Interviewer: The target is a bacterial SnoaL-like domain-containing protein: MSRPEPLARWHAIAESRDPAGLAGLLAEDVTFRSPAVHTPQEGRDLTTAYLSAAIVVLGPTLTYVREWYDASSAVLEFRAELDGLSVHGIDMLTWGADGRLTDFTVMVRPFTGLQKLIELMAAELFGQ

The starting nanobody, numbered sequentially along the chain, is: QWQLVESGGGLVQAGGSLRLSCTASGFKVSRAIMGWYRQTAGNEREWVALITNRGFTVYADSVKGRFTISRDNAKNTVYLQMNSLKPEDTAVYYCTAMLQPGGGLGVDKYWGQGTPVTVSS

Designer: All structures and binding effects here are computed rather than measured, and may be mistaken.

Interviewer: What is the binding consequence of V107P in the binder's CDR3?

Designer: None is predicted. Valine rests against target L46 and F126, while proline keeps L46 and trades F126 for target Q41. Binder L105 loses its backbone hydrogen bond to target Y50, but the changes seem to balance. The starting design remains the reference.

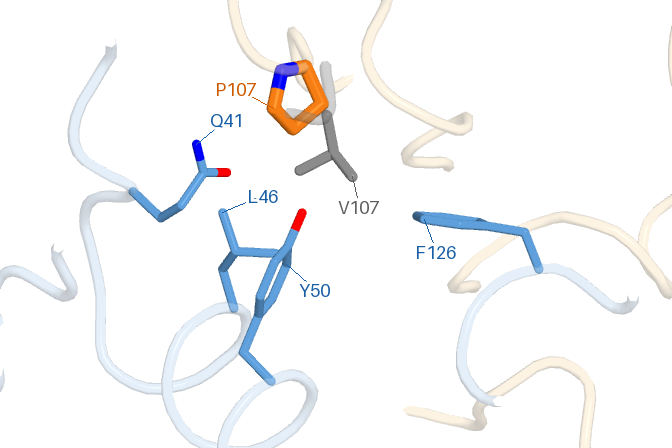
V107P near target Q41, L46, Y50 and F126, with the old side chain gray, the new one orange and target residues blue. Here and below, any dashes link polar atoms that lie close in one sampled model; the discussion ignores those that don't recur across predictions.

Interviewer: Would K109E, also in CDR3, make a stronger or weaker binder?

Designer: Far weaker, by prediction. Lysine forms a salt bridge with target D45, and glutamate would put like charges together. Repulsion is a plausible cause, though this design has no reliable bound model.

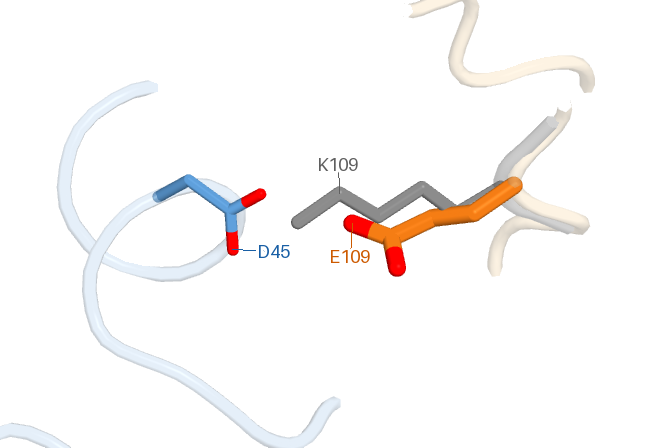
K109E laid onto the reference pose, beside target D45.

Interviewer: Is K109S an upgrade?

Designer: No, a predicted downgrade. Serine is short and uncharged, so it cannot replace the salt bridge. The binding geometry is again uncertain, but the smaller penalty suggests that removing the charge costs less than reversing it.

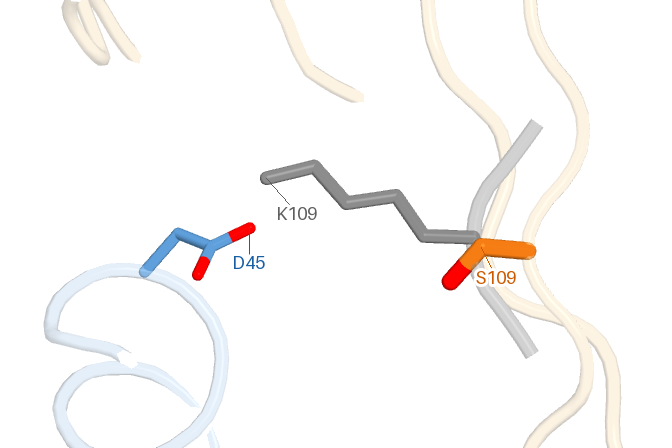
K109S beside target D45.

Interviewer: Is binding increased, decreased or unchanged by F56I in CDR2?

Designer: Greatly increased, in the prediction. Phenylalanine touches only target V56, whereas isoleucine meets target S52, A53, V56 and E124. Binder T52 also gains a hydrogen bond to the backbone of target E124, although binder I33 and L50 lose target A49. The smaller, branched side chain probably nestles better between these helices. This design becomes the reference.

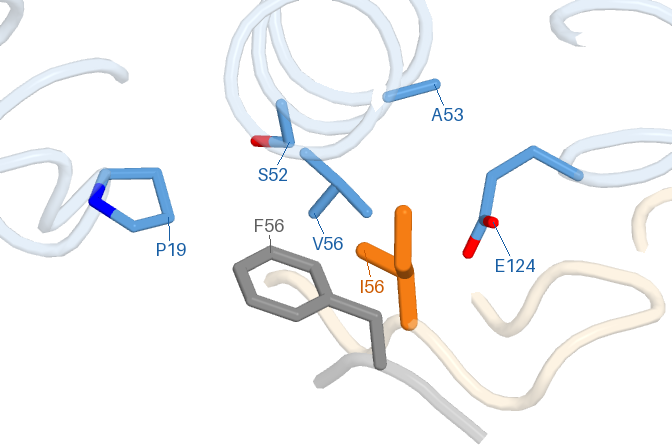
F56I among target P19, S52, A53, V56 and E124.

Interviewer: Is Q100W in CDR3 affinity-enhancing, affinity-reducing or neutral?

Designer: Affinity-reducing, as modelled. Glutamine lies against target F126, and tryptophan keeps that contact while adding target A122 and Q128. The contacts don't explain the decline, but they show that touching more of the target need not help.

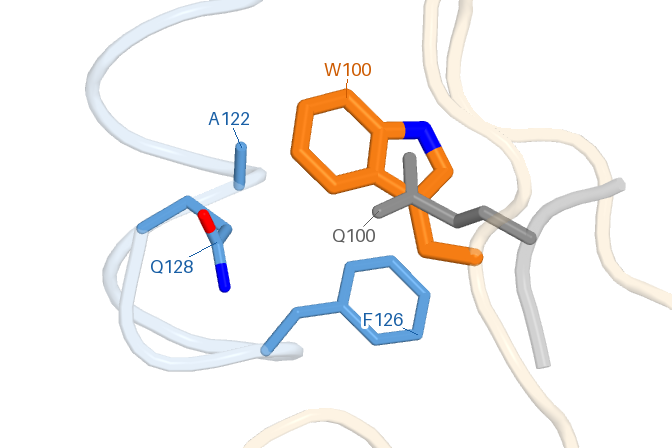
Q100W with target A122, F126 and Q128.

Interviewer: Give me a verdict on the effect of V58Y in CDR2.

Designer: Decline, computationally. Valine contacts target T48. Tyrosine also reaches target P19 and hydrogen-bonds to target S52, but binder W47 loses T48, and binder T52 loses its hold on target E124 and L125. The ring may make its contacts at its neighbours' expense.

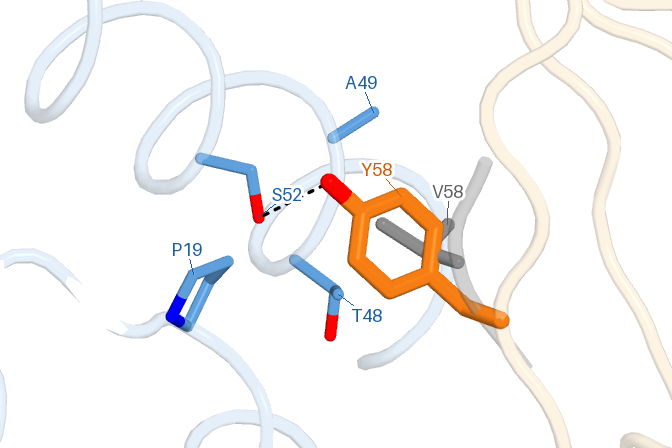
V58Y with target P19, T48, A49 and S52.

Interviewer: With I33S in CDR1, would you call the binder stronger or weaker?

Designer: Weaker is the prediction. Isoleucine sits against target L125 and F126. Serine offers a hydrogen bond to the L125 backbone instead, and binder T52 again loses its contacts. One polar bond apparently cannot make up for hydrophobic cover over this patch.

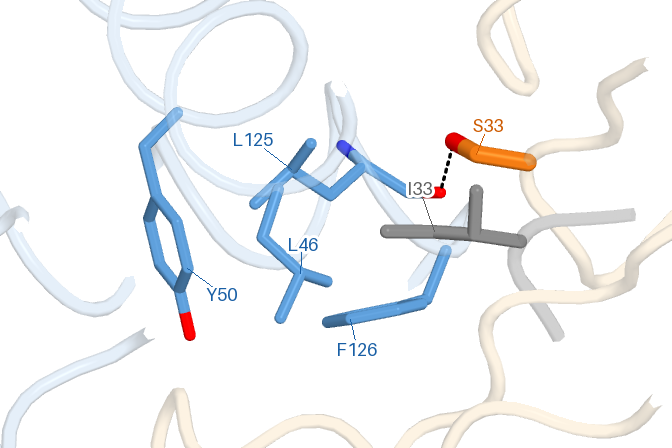
I33S with target L46, Y50, L125 and F126.

Interviewer: Is N53Y in CDR2 an upgrade?

Designer: No, a large predicted downgrade. Asparagine touches target F126 and G127 while its backbone hydrogen-bonds to that of target L125. Tyrosine keeps the packing but loses this bond, and binder T52's bond to target E124 goes too. Bulk here probably disturbs the pairing of the two backbones.

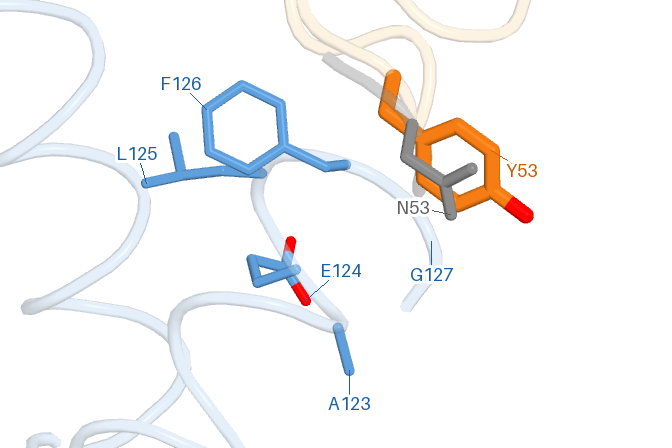
N53Y beside target A123 through G127.

Interviewer: Does N53W leave binding increased, decreased or unchanged?

Designer: Sharply decreased, as computed. Tryptophan spreads along target A123 through G127 and hydrogen-bonds to the backbone at A123 and E124. Yet the same bonds vanish as with tyrosine, which suggests that the loop's original seating matters more than added surface.

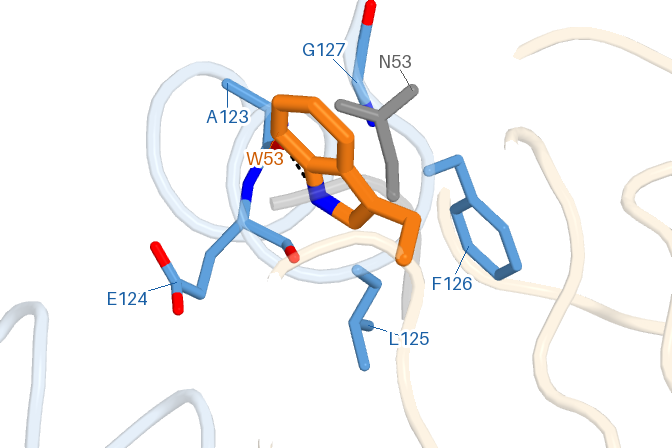
N53W beside target A123 through G127.

Interviewer: Would you class M98F in CDR3 as affinity-enhancing, affinity-reducing or neutral?

Designer: Affinity-enhancing, by prediction. Both side chains contact target L46, and now binder L50 joins them. A rigid ring may shape this hydrophobic patch better than flexible methionine. The gain comes even though binder V107 leaves L46 and binder K109 loses its salt bridge to target D45. The reference is now F56I/M98F.

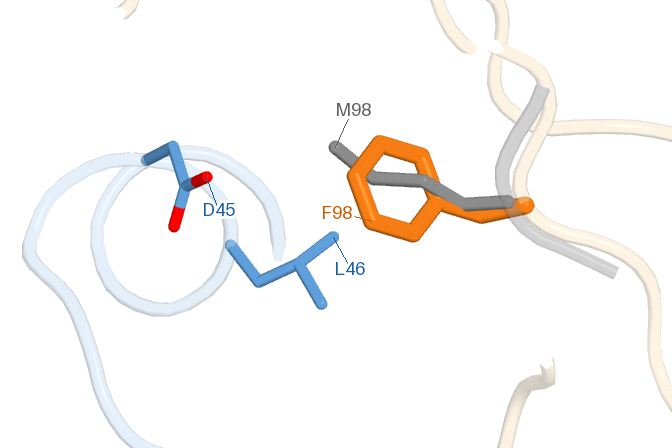
M98F with target D45 and L46.

Interviewer: Sum up the binding consequence of F98Q.

Designer: A steep predicted decline. Glutamine still touches target L46 and adds a hydrogen bond to target D45, but binder L50 loses L46 and binder T52 loses its bond to target E124. Since both methionine and phenylalanine fare better, the position seems to need a nonpolar side chain.

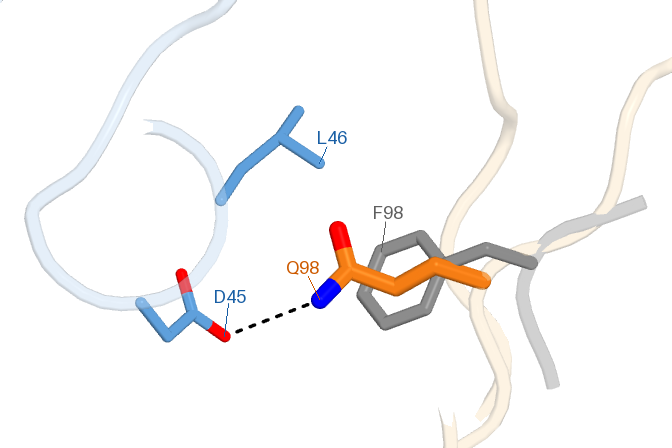
F98Q with target D45 and L46.

Interviewer: Would R31H in CDR1 give a stronger or weaker binder?

Designer: Neither; predicted binding is comparable. Arginine touches target Q128 and hydrogen-bonds to its backbone, while histidine only grazes target F126 through Q128. A bond to the chain's last residue may be worth little, as termini are often mobile. The reference keeps arginine.

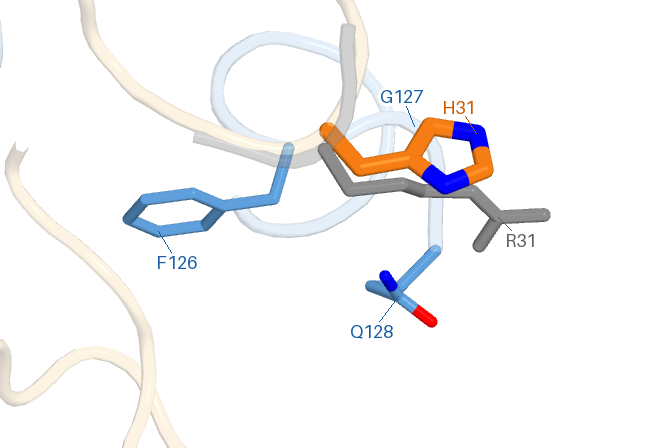
R31H with target F126, G127 and Q128.

Interviewer: Is the neighbouring substitution S30T an upgrade?

Designer: No, more of a sidegrade in the model. Serine and threonine both merely brush target F126, so the added methyl group probably has little to act on. Serine stays.

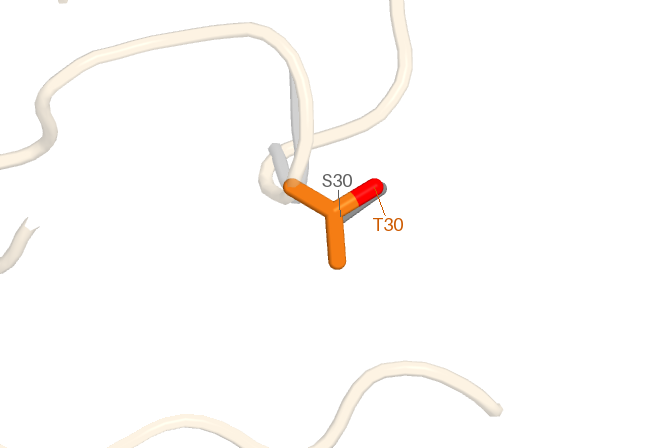
S30T, with no target residue close enough to be drawn.

Interviewer: Classify binding with N53G in CDR2 as increased, decreased or unchanged.

Designer: Increased, by prediction. Glycine gives up asparagine's contacts with target F126 and G127 but keeps the backbone bond to target L125. Binder R54 gains a salt bridge to target E124, which binder I56 stops touching. Having no side chain may let the loop settle more comfortably, consistent with the poor showing of both aromatics. The reference becomes N53G/F56I/M98F.

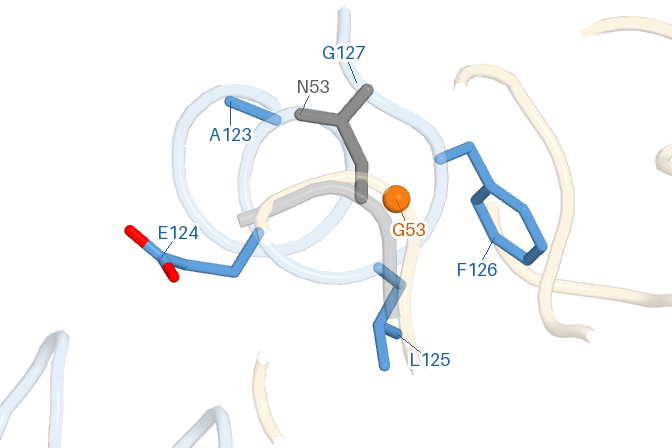
N53G beside target A123 through G127.

Interviewer: Is V58F affinity-enhancing, affinity-reducing or neutral?

Designer: It is expected to reduce affinity. Valine now rests on target T48 and A49. Phenylalanine adds target S52, but binder I56 loses target S52 and A53, and binder W47 loses T48. As with tyrosine, a ring here seems to crowd other residues off the helix.

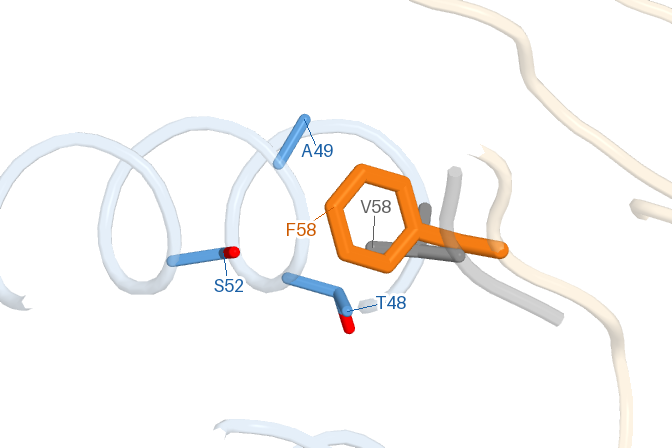
V58F with target T48, A49 and S52.

Interviewer: What effect does L105V in CDR3 have on binding?

Designer: None, as modelled. Leucine touches target A36, I118, M121 and A122, with a backbone hydrogen bond to target Y50. Valine contacts only target V37, and binder R54 loses its salt bridge while binder I56 regains target E124. The contacts leave it unclear why this costs so little. Leucine is retained.

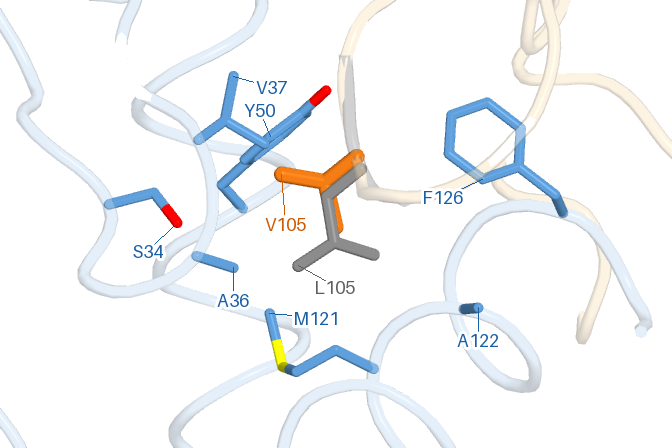
L105V among target S34, A36, V37, Y50, M121, A122 and F126.

Interviewer: Would L50K in CDR2 make the binder stronger or weaker?

Designer: Weaker, by prediction. Leucine lies against target D45 and L46. Lysine forms a salt bridge with D45 but abandons L46, and binder W47 loses target R44. The new charge pair probably doesn't repay the lost hydrophobic contact and the cost of stripping water from lysine.

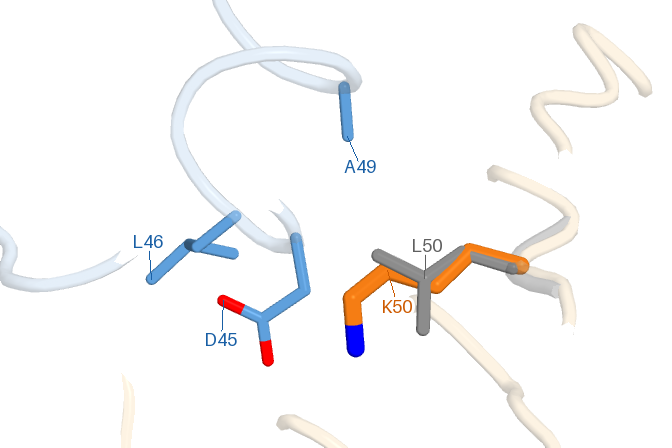
L50K with target D45, L46 and A49.

Interviewer: Which design comes out best overall?

Designer: N53G/F56I/M98F, which has a confidently modelled interface and is predicted to bind far better than the start: QWQLVESGGGLVQAGGSLRLSCTASGFKVSRAIMGWYRQTAGNEREWVALITGRGITVYADSVKGRFTISRDNAKNTVYLQMNSLKPEDTAVYYCTAFLQPGGGLGVDKYWGQGTPVTVSS

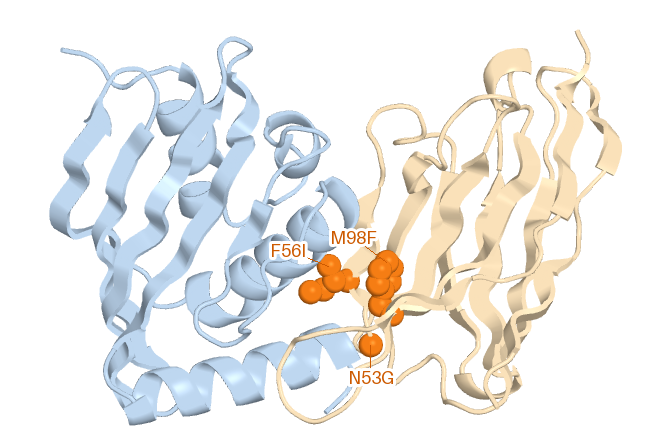
The whole final complex, with the target pale blue, the binder pale orange and the substitutions N53G/F56I/M98F as orange spheres.

Interviewer: What does this target want from a binder?

Designer: The predictions favor well-fitted hydrophobic side chains along the target helix from R44 to V56. On the binder, that means phenylalanine at 98 and leucine at 50 against target L46, with compact, branched residues at 56 and 58. The binder's framework supports them, with W47 lying on the helix and Y37 hydrogen-bonding to target D45.

Near the target's C-terminus, they favor backbone hydrogen bonds from binder T52, G53 and R54 to target E124 and L125, with glycine the best residue tried at 53. Binder I33 supplies hydrophobic cover for target L125 and F126. Binder positions 30, 31, 105 and 107 tolerate the substitutions tried.

They disfavor aromatic rings at binder positions 53, 56 and 58, tryptophan at 100, and polar or charged replacements at 33, 50 and 98, even when those add a hydrogen bond or salt bridge. They also favor lysine at 109 over serine and especially glutamate, though that comparison comes from the starting design, and the salt bridge is absent from the final one.